A binder at this site has to cover exposed aliphatic and aromatic side chains while accommodating the charged and polar groups among them, which are costly to take out of water without a partner. The site belongs to a bacterial zinc ribbon domain-containing protein and spans a stretch of loop and an adjoining helix.

Target sequence: MGRKCQSCGMPLAKDENGGGSNKDGSTSTLYCSLCYQNGVFLHPDFSAKDMQDYCVEQLTKRGMPRFMAWIFTRGIPSLDRWKIAES

The binder is a nanobody (VHH) that starts as: QVQLVESGGGLVQPRGSLRLSCAASGFTFRYYIMSWYRQAPGKEREMVSTILTDGITTNYSDSVKGRFTISRDNAKNTVYLHMNSLKPEDTAVYYCNARGFLGNPWGQGTQVTVSS

Backbone model:
Amino acid sequence: MGRKCQSCGMPLAKDENGGGSNKDGSTSTLYCSLCYQNGVFLHPDFSAKDMQDYCVEQLTKRGMPRFMAWIFTRGIPSLDRWKIAES
Amino acid sequence: QVQLVESGGGLVQPRGSLRLSCAASGFTFRYYIMSWYRQAPGKEREMVSTILTDGITTNYSDSVKGRFTISRDNAKNTVYLHMNSLKPEDTAVYYCNARGFLGNPWGQGTQVTVSS
Repeated sequence: MGRKCQSCGMPLAKDENGGGSNKDGSTSTLYCSLCYQNGVFLHPDFSAKDMQDYCVEQLTKRGMPRFMAWIFTRGIPSLDRWKIAES
Repeated sequence: QVQLVESGGGLVQPRGSLRLSCAASGFTFRYYIMSWYRQAPGKEREMVSTILTDGITTNYSDSVKGRFTISRDNAKNTVYLHMNSLKPEDTAVYYCNARGFLGNPWGQGTQVTVSS
């Protein structure tokens, strides 16, 4: 459903801010506000696996069964943040 | 059981130095952005400094910039605030906080008093 954050996979429609912020103050069309502010990633040292594990932890704290949280996070390594910038 | 325990506060003379520590447990520390806040008597709690998960990217309020340094040690689950050139207006209870944490995110704090 719509675009998703290219860092964590959260639907951008679910972001209270409609997206993260770029350095010039505009709203990002690629990254959510939980991942990206003022043109920088808030978890700059994460690997894709770290992001997966972090998101599983956050989703389960909000009541999602762990196996569902695991399923929802399998696509994270394919997101734009994790593919091109690191090659 | 999530815990944040601040320590290292005390009475210090103007222009003195002090190092605060915050020991964390009960969560995966290296995943969380860590911050120091402070609250002076009769005032609202205010942000002092923030450090991102990389241990390198930091931010400071204007009132402490150039005088305070935040750091973290992910192996020890600890965040630090090194305070230099202390002023009486730095007198407050100092708290650490983990961004994204739910529940009871504040410890008891540690008192810093700078004599006038």

All structures and outcomes described here come from computation, and none has been measured in an experiment. Residues are numbered sequentially along each chain, without an antibody numbering scheme.

In the starting binder's CDR1, Thr28 hydrogen-bonds to target Glu57, Arg30 forms a salt bridge with target Asp50, and Tyr32 hydrogen-bonds to target Glu57 and Gln58. Binder Tyr31 rests against target Phe46, Asp53 and Tyr54. Binder Ile33 and the CDR2 residues Leu52, Thr53 and Asp54 meet the target loop from Leu42 to Phe46. Each design is built on the best one so far, called the working design, and compared with it.

Asp54Thr, in CDR2, underperforms the starting design in silico by a wide margin. The aspartate lies against target Pro44 and Asp45, and with threonine the binder has no reliable predicted placement. Removing an acid from beside another acid might seem helpful, so charge does not readily explain the loss. Threonine's branch close to the backbone may suit this part of CDR2 poorly.

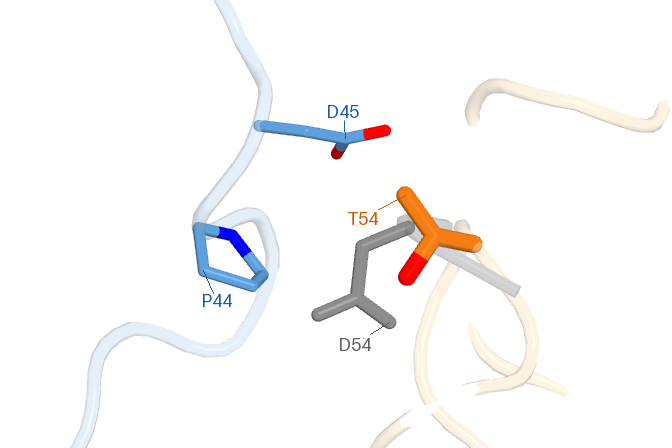
Asp54Thr near target Pro44 and Asp45, with the old side chain in gray, the new one in orange and target residues in blue. Throughout, dashed lines are the polar contacts of just the one model drawn; only those that persist from model to model count as bonds in the text.

Leu52Trp, also in CDR2, underperforms heavily in silico. Leucine makes nonpolar contact with target Leu42 and Pro44, whereas the tryptophan design cannot be positioned with confidence. Both side chains are hydrophobic, which suggests that the large, flat indole has the wrong size or shape for this spot.

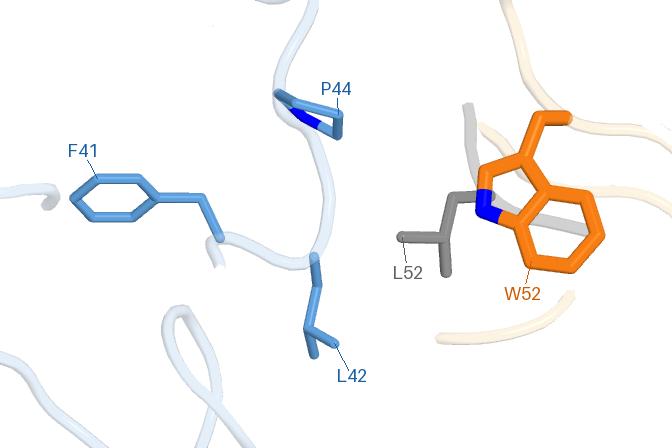
Leu52Trp with target Phe41, Leu42 and Pro44.

Thr28Met and Tyr32His, made together in CDR1, underperform in silico. Both original residues hydrogen-bond to target Glu57, and the tyrosine also bonds to target Gln58. The new complex is too uncertain to yield contacts. Methionine lacks threonine's hydroxyl and histidine has less reach than tyrosine, so lost bonds to the helix are a plausible cause, though the two effects cannot be separated.

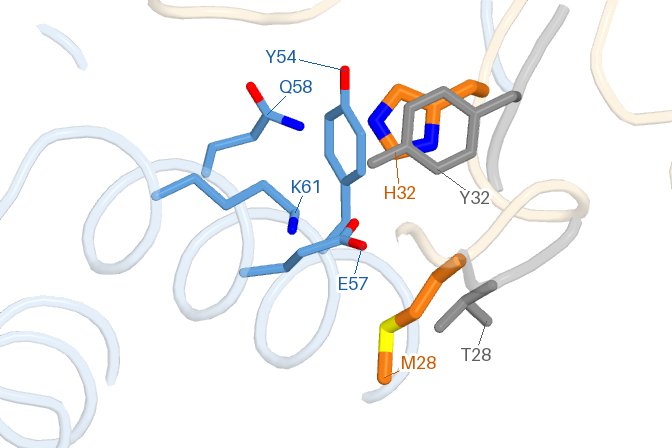
Thr28Met and Tyr32His alongside target Tyr54, Glu57, Gln58 and Lys61.

With Ile33Pro in CDR1, the design outperforms the starting sequence in silico. Isoleucine touches target Leu42, and proline keeps that contact while also reaching target His43. Its compact ring still offers a nonpolar surface, and its restricted backbone may help hold CDR1 in a suitable shape. Pro33 enters the working design.

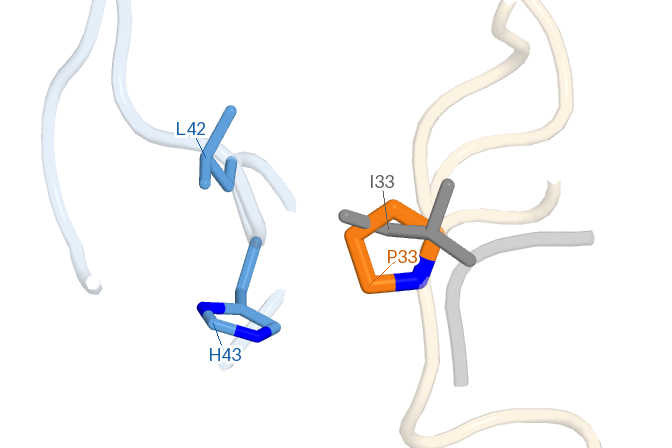
Ile33Pro beside target Leu42 and His43.

Pairing Tyr31Phe in CDR1 with Phe101Leu in CDR3 gives a design that outperforms in silico. Binder Phe31 keeps the partners that tyrosine has in the working design: target Phe46, Asp53, Tyr54 and Glu57. Binder Phe101 lies against target Leu34, Tyr54, Gln58 and Arg62, with backbone hydrogen bonds to the last two, whereas Leu101 only grazes target Lys61. Meanwhile, binder Gly100 gains a backbone hydrogen bond to target Gln58. CDR3 may be settling differently, but the contacts do not clearly explain the gain, and neither substitution can be credited alone. Both are carried forward.

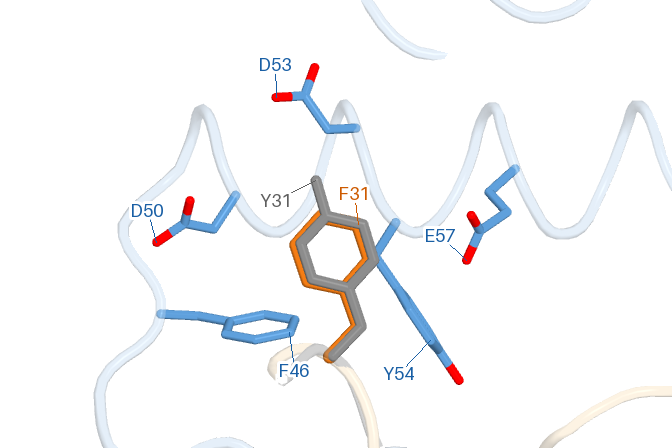
Tyr31Phe among target Phe46, Asp50, Asp53, Tyr54 and Glu57.

Thr53Pro in CDR2, combined with Gly100Lys in CDR3, greatly underperforms in silico. Binder Thr53 sits against target His43 and Phe46 and hydrogen-bonds to target Asp45, while the glycine's backbone bonds to target Gln58. No dependable arrangement emerges after the change. Proline has neither a hydroxyl nor a backbone NH to donate, and lysine adds length and charge, so either could be responsible.

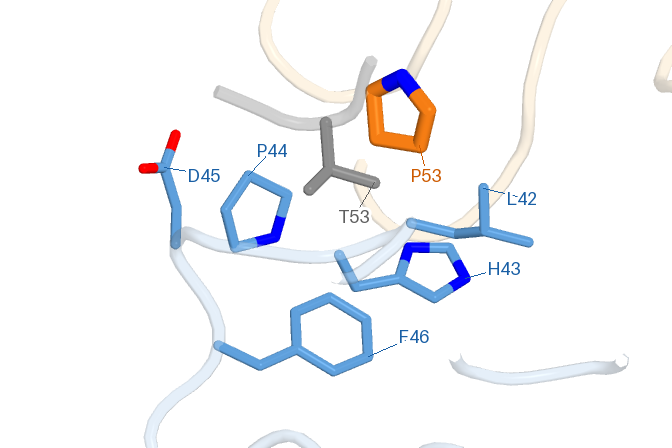
Thr53Pro with the target residues from Leu42 to Phe46.

Thr53Asn on its own underperforms sharply in silico. Threonine's contacts with target His43, Asp45 and Phe46 give way to an uncertain binding geometry. Asparagine can also form hydrogen bonds, so polarity alone seems insufficient. The target loop may favor threonine's compact pairing of a hydroxyl with a methyl group.

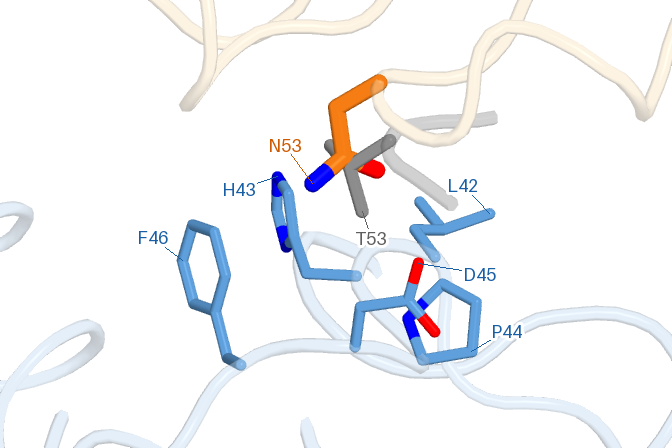
Thr53Asn near target Leu42, His43, Pro44, Asp45 and Phe46.

Gly100Leu, in CDR3, outperforms the working design in silico. The backbone hydrogen bond to target Gln58 persists, and binder Phe31 gains one to target His43. The leucine side chain makes no clear contact of its own, so the benefit may be indirect: replacing flexible glycine could steady CDR3 and adjust how CDR1 is seated. Leu100 is kept, joining Phe31, Pro33 and Leu101 in the binder.

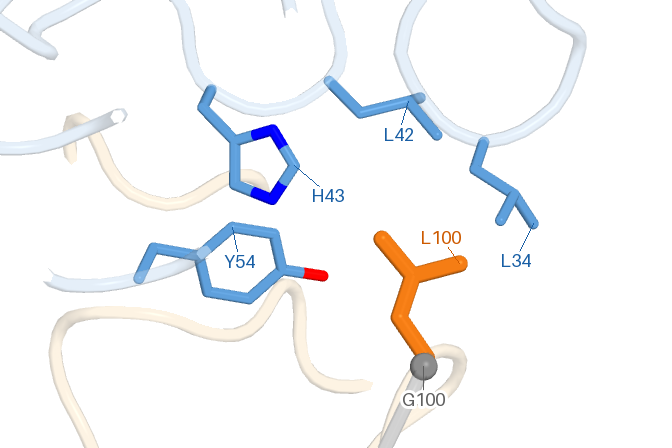
Gly100Leu with target Leu34, Leu42, His43 and Tyr54.

In CDR1, Phe31Thr underperforms by a large margin in silico. Phenylalanine contacts target Phe46, Asp53, Tyr54 and Glu57 and has a backbone bond to target His43. Threonine retains only the Phe46 contact. Binder Thr28 also loses its bond to target Glu57, although binder Leu101 now leans on target Lys61. A small side chain apparently cannot bridge the target's loop and helix as the ring does.

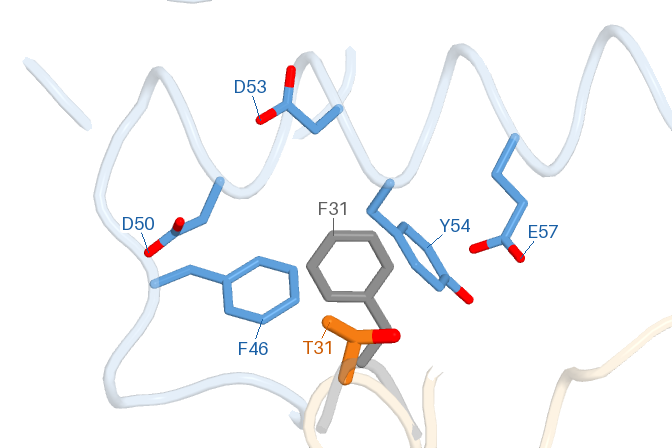
Phe31Thr shown with target Phe46, Asp50, Asp53, Tyr54 and Glu57.

Phe31Tyr together with Thr57Ile in CDR2 roughly matches the working design in silico. Tyrosine reproduces phenylalanine's contacts, including the backbone bond to target His43, and isoleucine settles against target Pro44, which threonine only brushes. The hydroxyl at binder position 31 appears tolerated and the added nonpolar contact brings no evident gain, though opposing effects could be cancelling. Neither substitution is adopted.

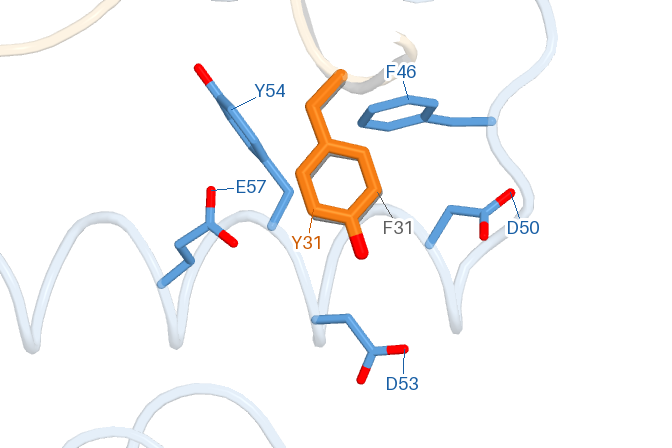
Phe31Tyr alongside target Phe46, Asp50, Asp53, Tyr54 and Glu57.

The design carrying Leu100Trp in CDR3 underperforms in silico. Tryptophan keeps the backbone bond to target Gln58 and adds contacts with target Leu34, Gln37 and Leu42. However, binder Phe31 loses its backbone bond to target His43, and binder Arg99 loses a hydrogen bond to target Gln37. The indole seems to find room at the expense of other interactions, costing more than it contributes.

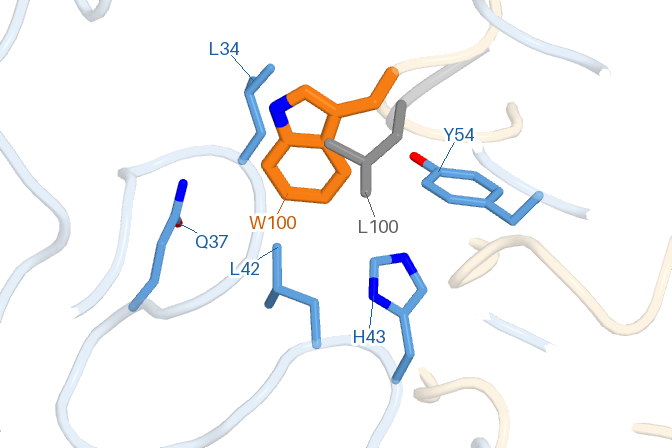
Leu100Trp among target Leu34, Gln37, Leu42, His43 and Tyr54.

Phe31Arg underperforms severely in silico. The ring's contacts with target Phe46, Asp53, Tyr54 and Glu57 have no trustworthy counterpart, because the new complex is poorly defined. Arginine might be expected to pair with the nearby acids, but a flexible, charged chain is probably a poor replacement for a ring beside the target's aromatic residues.

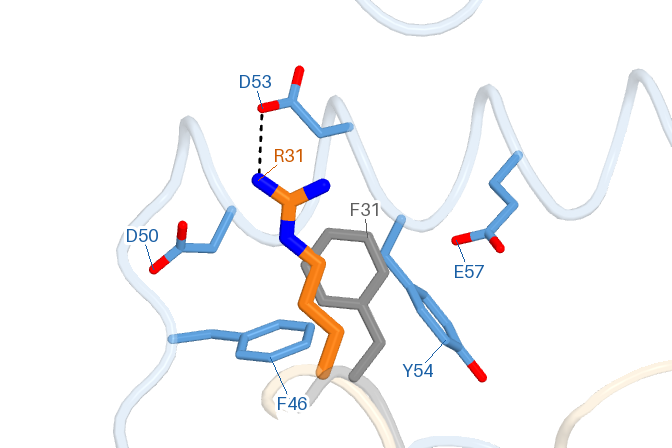
Phe31Arg near target Phe46, Asp50, Asp53, Tyr54 and Glu57.

At the same position, Phe31Trp performs about level with the working design in silico. Tryptophan preserves all of phenylalanine's contacts. Elsewhere, binder Thr28 and Tyr32 lose their hydrogen bonds to target Glu57, and binder Leu100 loses its backbone bond to target Gln58. The larger aromatic surface may offset those losses. The working design retains Phe31.

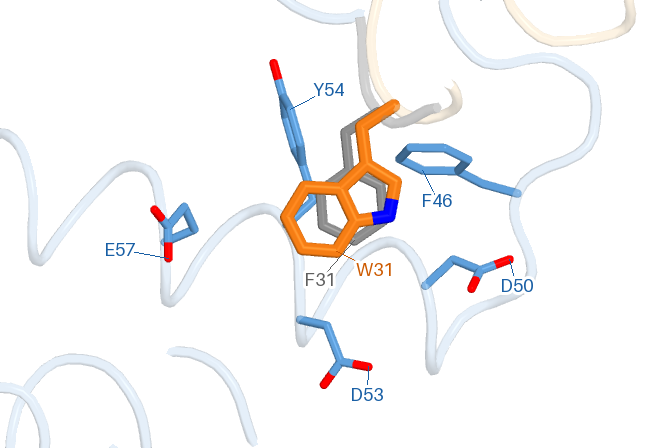
Phe31Trp with target Phe46, Asp50, Asp53, Tyr54 and Glu57.

Leu52Asp, in CDR2, strongly underperforms in silico. Leucine covers target Leu42 and Pro44, while the aspartate design finds no convincing placement. Those nonpolar side chains offer a carboxylate nothing in exchange for the water it would lose. Together with Leu52Trp, this suggests that the position needs both hydrophobicity and moderate size.

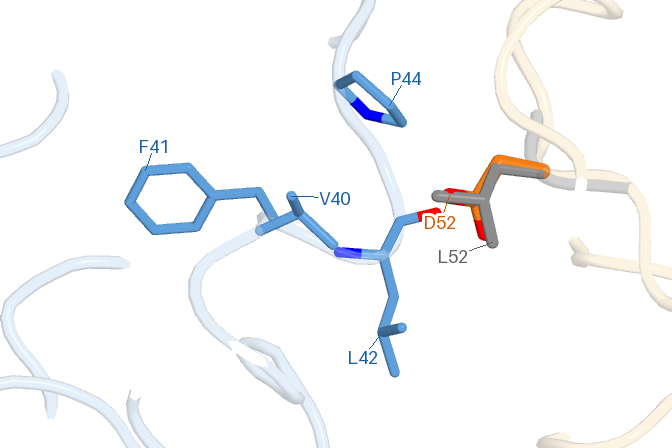
Leu52Asp, overlaid on the earlier design's pose, with target Val40, Phe41, Leu42 and Pro44.

With Asp54Ile, the binder underperforms by a wide margin in silico. Aspartate's contacts with target Pro44 and Asp45 are replaced by an unreliable prediction of the complex. Isoleucine, like threonine, branches next to the backbone, so both results fit the idea that aspartate supports a local CDR2 conformation. The contacts alone do not establish this.

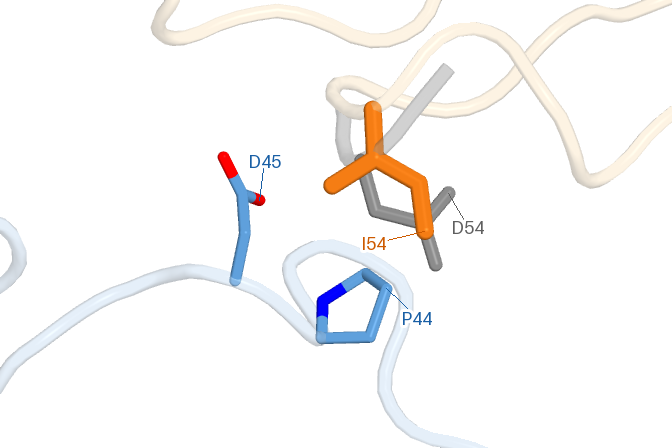
Asp54Ile beside target Pro44 and Asp45.

Thr53Lys plus Asp54Tyr greatly underperforms in silico. The original pair follows the target loop from His43 to Phe46, with threonine bonding to target Asp45, and the altered binder cannot be docked with any certainty. Lysine could in principle pair with that acid, but the larger side chains may disrupt a close fit. Their separate contributions are unknown.

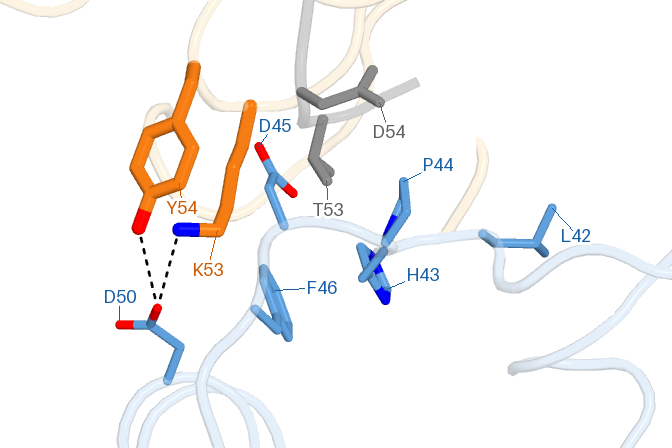
Thr53Lys and Asp54Tyr with target Leu42 through Phe46 and Asp50.

The best design overall carries Tyr31Phe, Ile33Pro, Gly100Leu and Phe101Leu. It far outperforms the starting nanobody in silico, and its interface is predicted with moderate confidence.

Final sequence: QVQLVESGGGLVQPRGSLRLSCAASGFTFRFYPMSWYRQAPGKEREMVSTILTDGITTNYSDSVKGRFTISRDNAKNTVYLHMNSLKPEDTAVYYCNARLLLGNPWGQGTQVTVSS

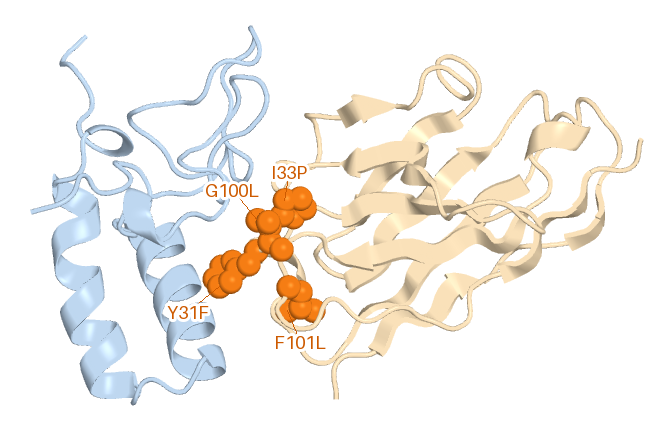
The whole final complex, with the target in pale blue, the binder in pale orange and side chains that differ from the start as orange spheres.

For this target, the predictions favor an aromatic residue at binder position 31, spanning target Phe46 and the helix around Tyr54. Phenylalanine serves, tryptophan is comparable and tyrosine appears tolerated, while threonine and arginine fare far worse. Nearby, the favored binder has Pro33 against target Leu42 and keeps polar partners for the helix: Thr28 and Tyr32, changed only as a pair, and Arg30, whose salt bridge to target Asp50 is untested.

In CDR3, the predictions prefer leucine to glycine or tryptophan at binder position 100, with its backbone bonded to target Gln58. Binder Arg99 bonds to target Gln37 and binder Leu102 rests on target Lys61 and Arg62, though neither is varied. Support for binder Leu101 comes only from a paired substitution.

In CDR2, they favor keeping the medium-sized nonpolar Leu52, the small hydrogen-bonding Thr53 and the short Asp54 against the target loop, since every design that alters any of them underperforms greatly in silico. The changes to avoid are extra bulk or negative charge at binder position 52, replacements at 53 and 54, loss of the ring at 31, and a large side chain at 100 that gains contact by giving up hydrogen bonds elsewhere.